# Designing a nanobody against a Mycoplasmatota N-acetyltransferase

Target, an N-acetyltransferase from Mycoplasmatota (possibly one domain of it): MTDIIKTGNMFHIDSNDKTVAKITYFFEKDDVIVIDHTIVSPELRGQSIAKKLLNTVVEFARENNFKIIPVCSYAVAKLENNDEYSDILYQN

Starting nanobody, numbered sequentially along the chain: EVQLQASGGGLVQAGGSLRLSCAASRSISSFDFLGWYRQAPGKQRELVASILSNGRTYYPDSVKGRFAISRDNAENTVYLQMNSLKPEDTAVYYCNTQDFNNREFWGQGTQVTVSS

Backbone model:
Amino acid sequence: MTDIIKTGNMFHIDSNDKTVAKITYFFEKDDVIVIDHTIVSPELRGQSIAKKLLNTVVEFARENNFKIIPVCSYAVAKLENNDEYSDILYQN
Amino acid sequence: EVQLQASGGGLVQAGGSLRLSCAASRSISSFDFLGWYRQAPGKQRELVASILSNGRTYYPDSVKGRFAISRDNAENTVYLQMNSLKPEDTAVYYCNTQDFNNREFWGQGTQVTVSS
């Protein structure tokens, strides 16, 4: 089974010692993270990998009481204007 | 497959301005995300400006109001205008693109040094 692993500020999936999918973030404040990359290798397209990675970051934010600023286009498209995520979206 | 060439760095006094350019080897309209990152010695690489294909921009608080990202589709170039520069802006600046298939590309860095 493909496992999502956390290394530093990156949740990723590896295959044959190479990262084949990742979602990365950084802290803008102690309790605010910015999602700036969602990257999926072409051979994994169509397997909902980006969605799985995003869900992992969302659960991470909820567990730690972090707010999220979505910046990469995937995170923006999925998180903004969605009441399901209103609890973790950062309010300017 | 995609070549990104960053330029425009240099030495500047605090309070000064610089404009960085990132030239792409193909049309920048093919990218969904265009961004500038920087990395100072001993620090993590950090995003300082981004622009999406729909025109949406992001700036972290540390540079908001001082930095402006723009794109020129005719020149296949992304720009970073940096104003009111501070010594803490000293870093190597990198451009990054992400296409509509969630693939990313990085350019070579350009050094920016801000003297007090």
């Amino acid at each position: 089974m493909t496992d999502i692993i956390k290394t530093g500020n990156m949740f990723h999936i590896d295959s044959n010692d190479k990262t084949v999918a990742k979602i990365t973030y950084f802290f803008e404040k102690d309790d605010v993270i910015v999602i700036d990359h969602t990257i999926v290798s072409p051979e994994l397209r169509g397997q909902s990998i980006a969605k799985k990675l995003l869900n992992t970051v969302v659960e991470f934010a909820r567990e730690n009481n972090f707010k999220i600023i979505p910046v990469c286009s995937y995170a923006v498209a999925k998180l903004e204007n969605n009441d399901e995520y209103s609890d973790i979206l950062y309010q300017n | 497959e995609v070549q990104l060439q960053a330029s425009g760095g240099g030495l500047v006094q605090a309070g000064g301005s610089l404009r960085l350019s990132c030239a792409a080897s193909r049309s920048i309209s093919s990218f969904d995300f265009l961004g500038w990152y920087r990395q100072a010695p001993g620090k993590q690489r950090e995003l300082v400006a981004s622009i999406l294909s729909n025109g949406r921009t992001y700036y972290p608080d540390s540079v908001k109001g001082r930095f402006a990202i723009s794109r020129d589709n005719a020149e296949n170039t992304v720009y970073l205008q940096m104003n009111s520069l501070k010594p803490e802006d000293t870093a190597v600046y990198y451009c990054n693109t992400q296409d509509f298939n969630n693939r990313e590309f990085w350019g070579q860095g350009t050094q920016v040094t801000v003297s007090s």

Every structure and binding effect here is a computer prediction, not a measurement.

## CDR2 and CDR3 against the target's strands and loops

Does the S50I/Q98A variant outperform the starting design at binding? No, it is predicted to underperform badly. The binder's S50, in CDR2, only grazes target V71, while its Q98, in CDR3, hydrogen-bonds to target H37 and the D36 backbone and rests against H37 and I39. The variant has no reliable docked structure, and this step cannot separate the two mutations. The starting design remains the parent sequence.

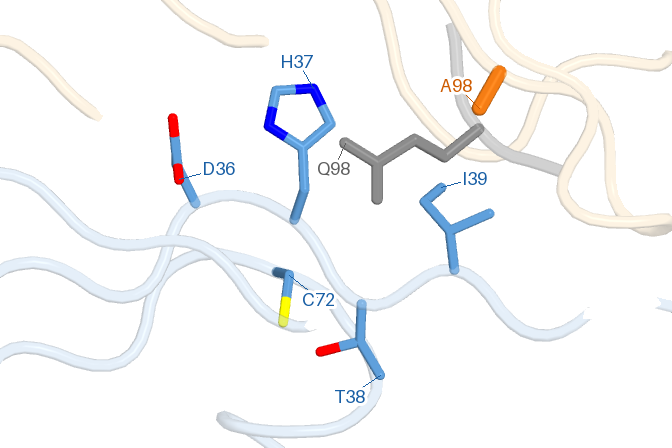
Q98A near target D36, H37 and I39, with the old side chain in gray, the new one in orange and target residues in blue. These views use one predicted model apiece and draw its polar contacts as dashes; the text goes by what most predictions agree on, which may be fewer bonds.

What is the verdict on Y58K? It is predicted to be strongly detrimental. In CDR2, Y58 lies against target F26, V34, I69 and V71 and hydrogen-bonds to E28. With lysine, no convincing complex forms. Lysine could in principle pair with E28, but it probably cannot replace a ring covering a hydrophobic patch.

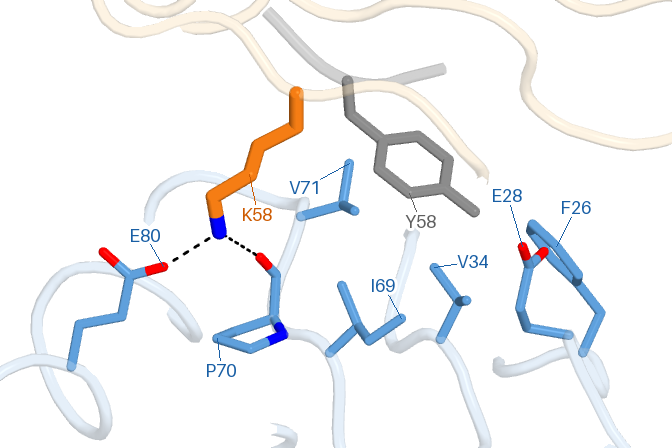
Y58K among target F26, E28, V34, I69 and V71.

Is N96L/N101Q worth synthesizing for tighter binding? No, it is predicted to bind worse. Both mutations lie in CDR3. Leucine 96 still touches target H37 but gives up the asparagine's hydrogen bond. N101 only brushes target V40 and R45, whereas glutamine packs against that arginine and hydrogen-bonds to it. The binder's Q98 and N102 also lose hydrogen bonds to the target backbone, so the losses may outweigh the gain.

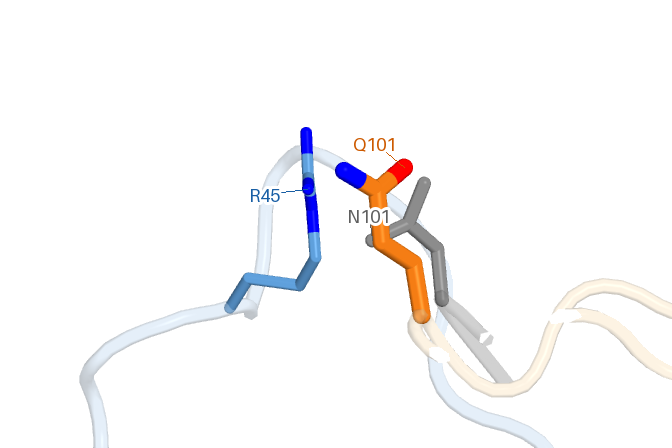
N101Q beside target R45.

Does S50M outperform the parent sequence? No, it is predicted to fall far behind. Replacing the CDR2 serine near target V71 leaves no dependable binding mode. Since serine makes so little contact, its value probably lies in being small, which could also account for the S50I/Q98A result.

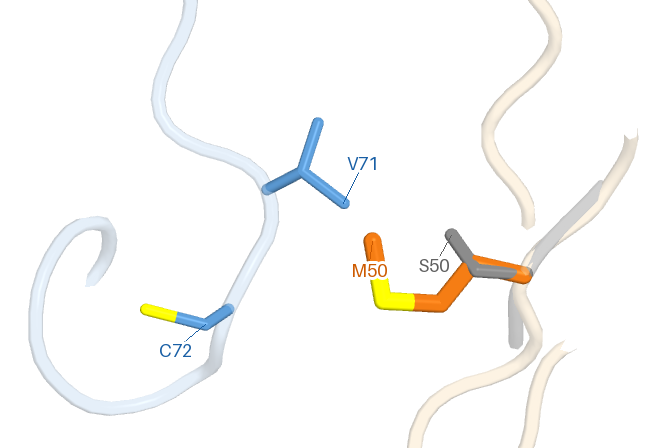
S50M near target V71 and C72, with the variant laid onto the earlier design's pose.

How does S50Y/N102K fare? The prediction is strongly detrimental. In CDR3, N102 hydrogen-bonds to the target's T38 backbone, leans on I39 and pairs backbone to backbone with V40. The variant cannot be placed with confidence. Either mutation could be responsible, although tyrosine fits the pattern of larger residues faring badly at binder position 50.

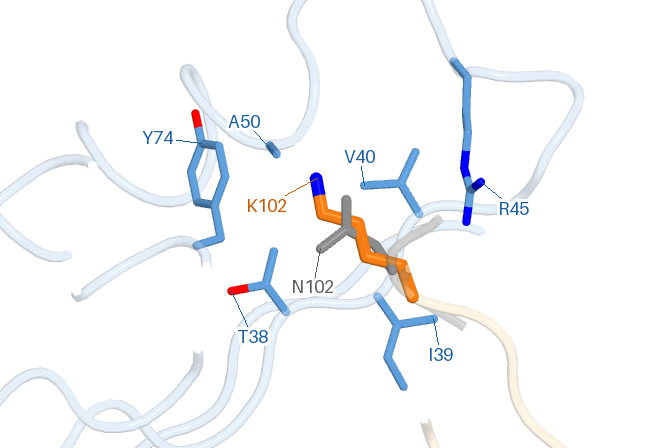
N102K beside target T38, I39 and V40.

## Around target D36, H37 and V71

Is F33Y worth making for tighter binding? Yes, it is predicted to bind better, and it becomes the parent sequence. In CDR1, phenylalanine lightly touches target D36, V71 and C72, and tyrosine just as lightly touches D36, H37 and V71. Nearby, the binder's Q98 switches its backbone partner from target D36 to T38, while N102 and E104 lose hydrogen bonds. A hydroxyl may suit these polar surroundings, but the contacts do not clearly explain the gain.

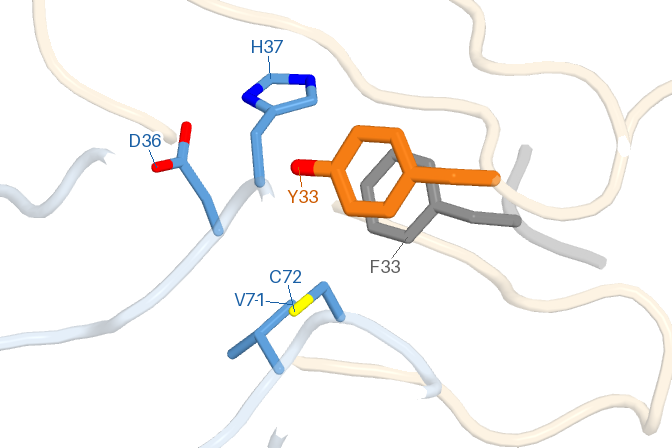
F33Y near target D36, H37, V71 and C72.

Does N96L/Q98R outperform this parent sequence? No, its predicted binding is far worse. Leucine 96 loses the hydrogen bond to target H37 and finds no lasting contact. Arginine 98 bonds to H37 but abandons glutamine's contacts with target T38 and I39. The binder's Y37 also loses its hydrogen bond to target D36, and E104 its salt bridge to target K22. Together, the mutations seem to unsettle this polar network.

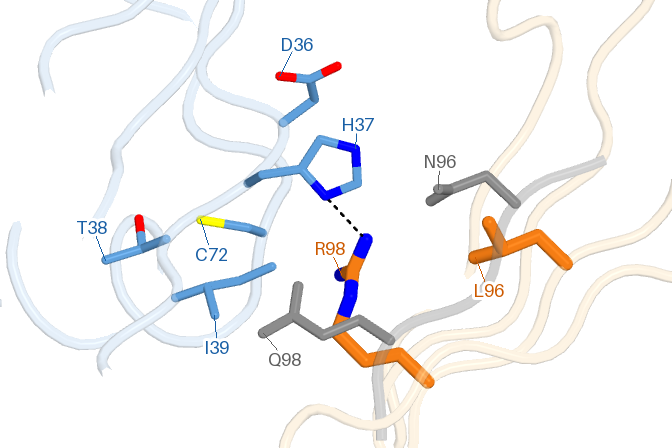
Q98R and N96L near target D36, H37, T38 and I39.

What is the verdict on L52N? It is expected to be strongly detrimental. In the parent sequence, this CDR2 leucine only skims target V71 and S73, yet asparagine leaves no credible complex. Such light contacts explain little, though leucine may help shape the loop or shield the interface from water.

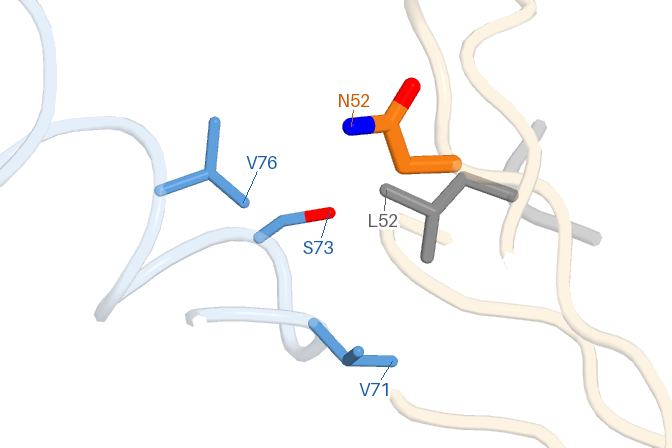
L52N near target V71, S73 and V76.

## CDR3 beside target K22 and I39

Is E104D worth synthesizing for tighter binding? No, the modelled binding is weaker. The CDR3 glutamate forms a salt bridge with target K22, while aspartate settles against I39 without that bridge. The charge is the same, but in this setting the shorter side chain apparently fails to reach the lysine.

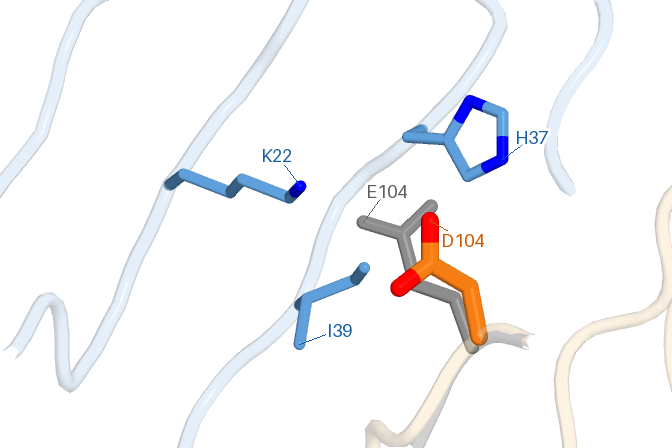
E104D near target K22, H37 and I39.

Does Q98A/E104D outperform the parent sequence? Yes, by a large predicted margin, and both mutations are carried forward. Alanine 98 gives up the hydrogen bond to the target's T38 backbone and only brushes H37 and I39. Aspartate 104 now makes the K22 salt bridge and also packs against H37 and I39. The binder's Y33 gains packing on target D36, and its framework R45 on target F26.

Since E104D alone is a loss, Q98A is what turns the result around, perhaps by making room for the aspartate to settle. Whether Q98A would help alone is untested.

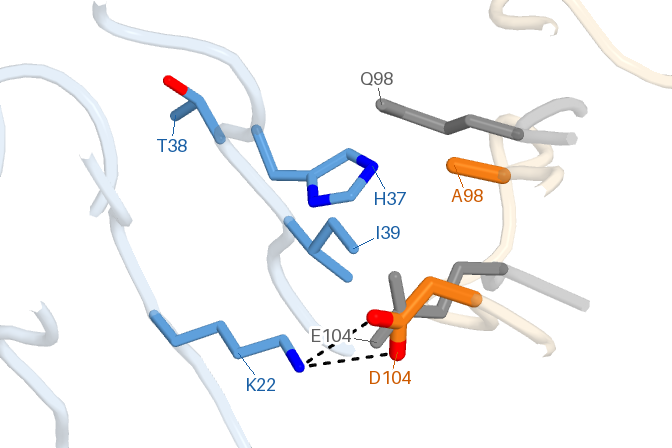
E104D and Q98A near target K22, H37, T38 and I39.

## The aromatic contacts and the CDR3 loop

How does Y33N/Y58N fare? It is predicted to be strongly detrimental. In the parent sequence, Y33 of CDR1 rests on target D36 and H37, while Y58 of CDR2 covers V34, I69 and V71 and bonds to E28. With both rings gone, no trustworthy pose emerges. Asparagine can hydrogen-bond but offers little packing surface, a plausible cost at either site.

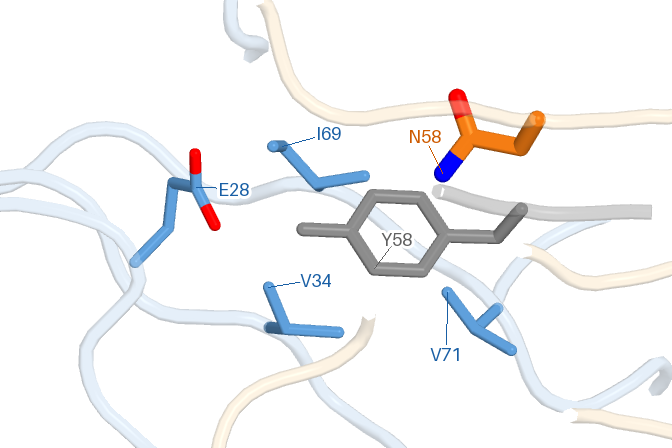
Y58N among target E28, V34, I69 and V71.

Is N101F worth making for tighter binding? Probably not, as predicted binding is about the same, and the parent sequence keeps its asparagine. N101 in CDR3 just reaches target P42 and R45, and phenylalanine packs against both. Added contact at this apparently peripheral site brings no clear benefit.

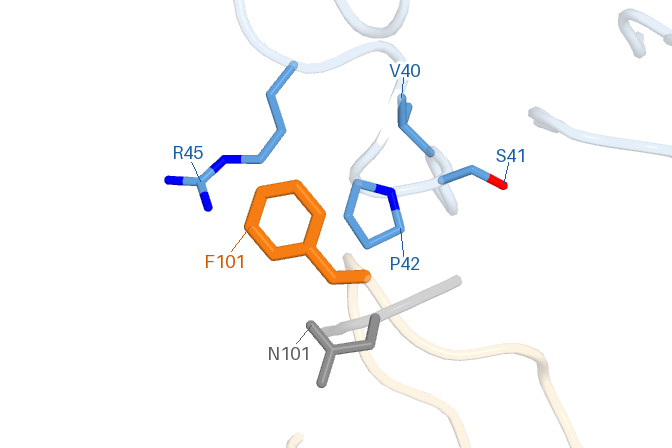
N101F beside target P42 and R45.

Does Y33D outperform the parent sequence? No, it is predicted to do far worse. Tyrosine packs on target D36 and H37, whereas aspartate turns to C72 and S73, hydrogen-bonding to the serine's side chain and backbone. Framework contacts with target F26 rearrange, and the binder's P60 leaves target E28. The new bonds apparently cannot make up for the ring, and a negative charge near target D36 may add to the cost.

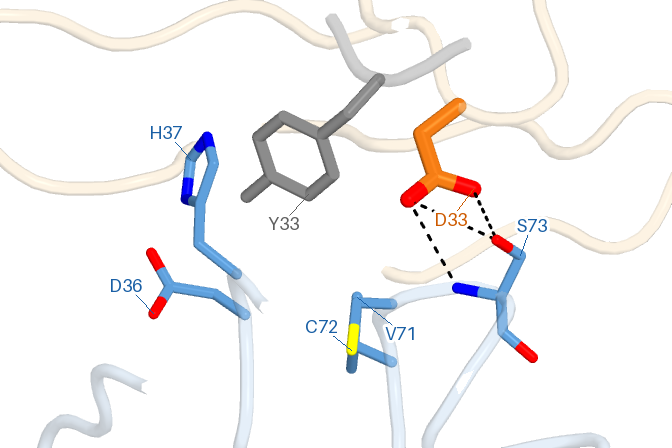
Y33D near target D36, H37, C72 and S73.

What is the verdict on R103G? It is predicted to be beneficial and joins the parent sequence. Arginine and glycine alike make only glancing contact with target I39, so the contacts do not explain the gain. Glycine may let CDR3 bend more comfortably, or removing a positive charge may help near target K22.

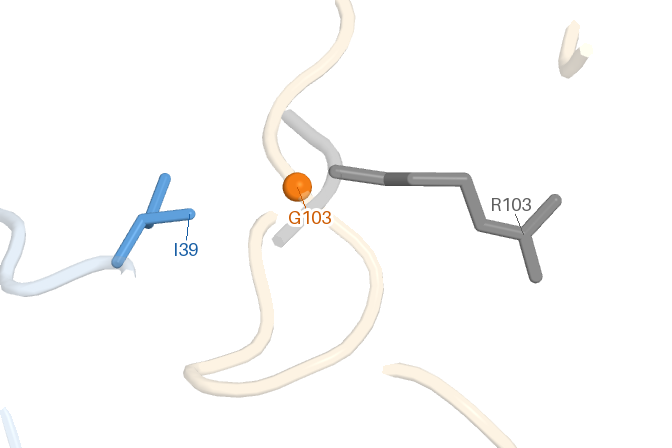
R103G beside target I39.

Is A98T worth synthesizing for tighter binding? No, it is expected to bind worse. Alanine in this CDR3 position now sits against target H37, while threonine shifts to I39, and the binder's R45 loses its packing on target F26. Even a small branched side chain may crowd this spot, consistent with the benefit of trimming glutamine when D104 is present.

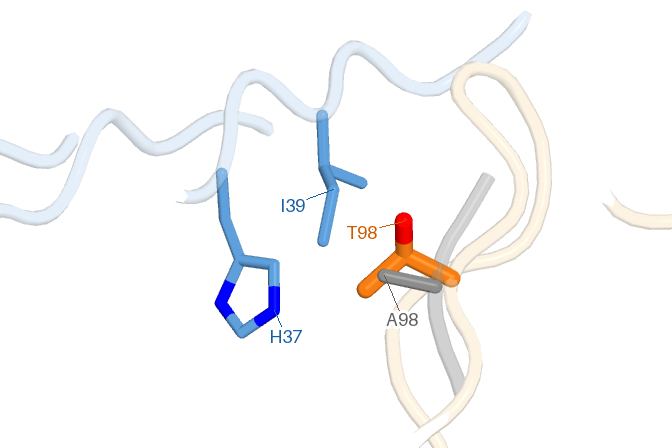
A98T near target H37 and I39.

Does Y33K/L52Q outperform the parent sequence? No, it underperforms by a wide predicted margin. Lysine in CDR1 trades packing on target D36 and H37 for a hydrogen bond to the D36 backbone. Glutamine in CDR2 trades packing on target S73 for a bond to the V71 backbone. The framework contacts shift as they do with Y33D. Neither mutation is isolated, but both echo earlier losses from placing nonaromatic polar residues at these sites.

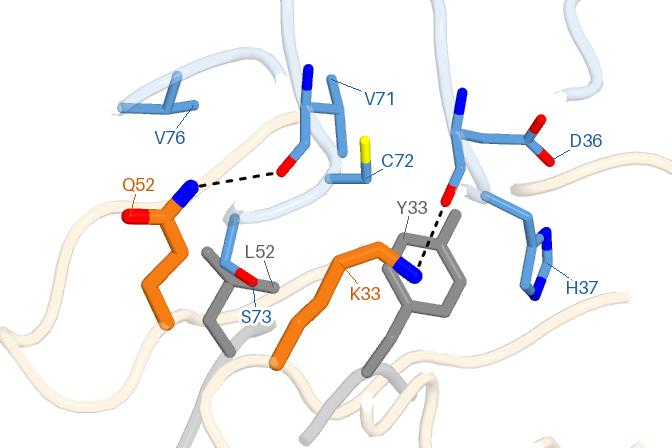
Y33K and L52Q near target D36, H37, V71 and S73.

How does F100W fare? It is predicted to be detrimental. In CDR3, F100 nestles among target T38, V40, A50 and Y74, and its backbone hydrogen-bonds to that of V40. Tryptophan keeps the packing and reaches target R45, but the backbone bond disappears, as does the contact between binder L52 and target S73. The larger ring probably nudges the loop out of position.

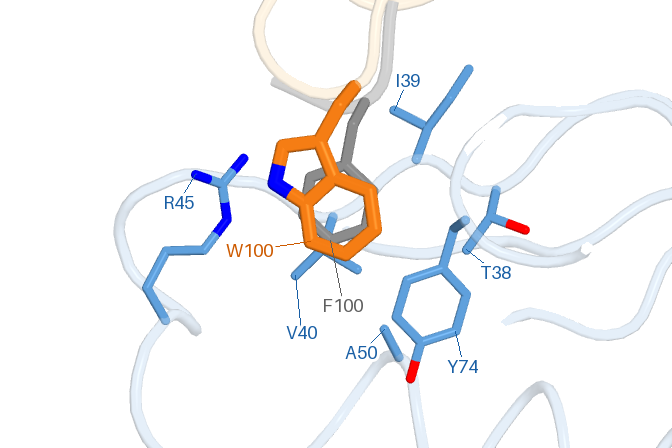
F100W among target T38, V40, R45, A50 and Y74.

## What this target wants from a binder

The best design carries F33Y, Q98A, R103G and E104D. It has a confidently modelled interface and is predicted to bind far better than the starting nanobody.

Final sequence: EVQLQASGGGLVQAGGSLRLSCAASRSISSFDYLGWYRQAPGKQRELVASILSNGRTYYPDSVKGRFAISRDNAENTVYLQMNSLKPEDTAVYYCNTADFNNGDFWGQGTQVTVSS

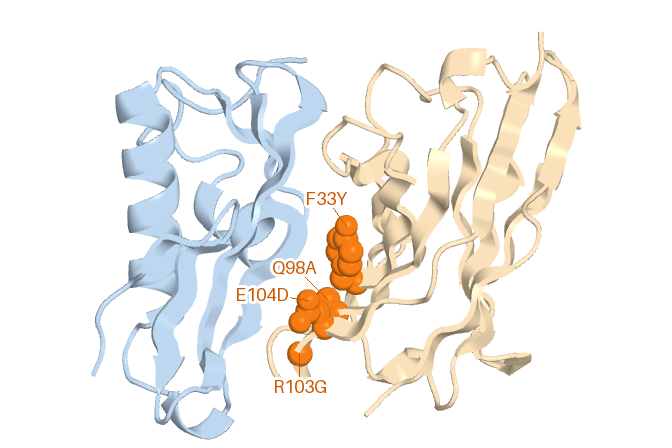
The whole final complex, with the target in pale blue, the binder in pale orange and side chains that differ from the start as orange spheres.

The predictions favor aromatic rings at three binder positions: tyrosine 33 against target D36 and H37, tyrosine 58 over V34, I69 and V71 with a hydrogen bond to E28, and phenylalanine 100 among T38, V40, A50 and Y74. They also favor leucine 52 beside target S73.

Along the target's strands, the preferred arrangement is binder N96 bonding to H37 and D104 pairing with K22, with aspartate helpful only alongside alanine 98. Small residues are also favored at binder positions 50 (serine) and 103 (glycine). Other polar contacts persist but are never tested by mutation: binder D32 with target S73, Y37 with D36, R56 with E80 and D61 with K29.

The predictions argue against bulk at binder position 50, enlarging A98 or F100, and replacing Y33, L52 or Y58 with charged or amide side chains. Extra packing at position 101 offers no clear gain, and new hydrogen bonds do not appear to compensate for lost packing at the center of the interface.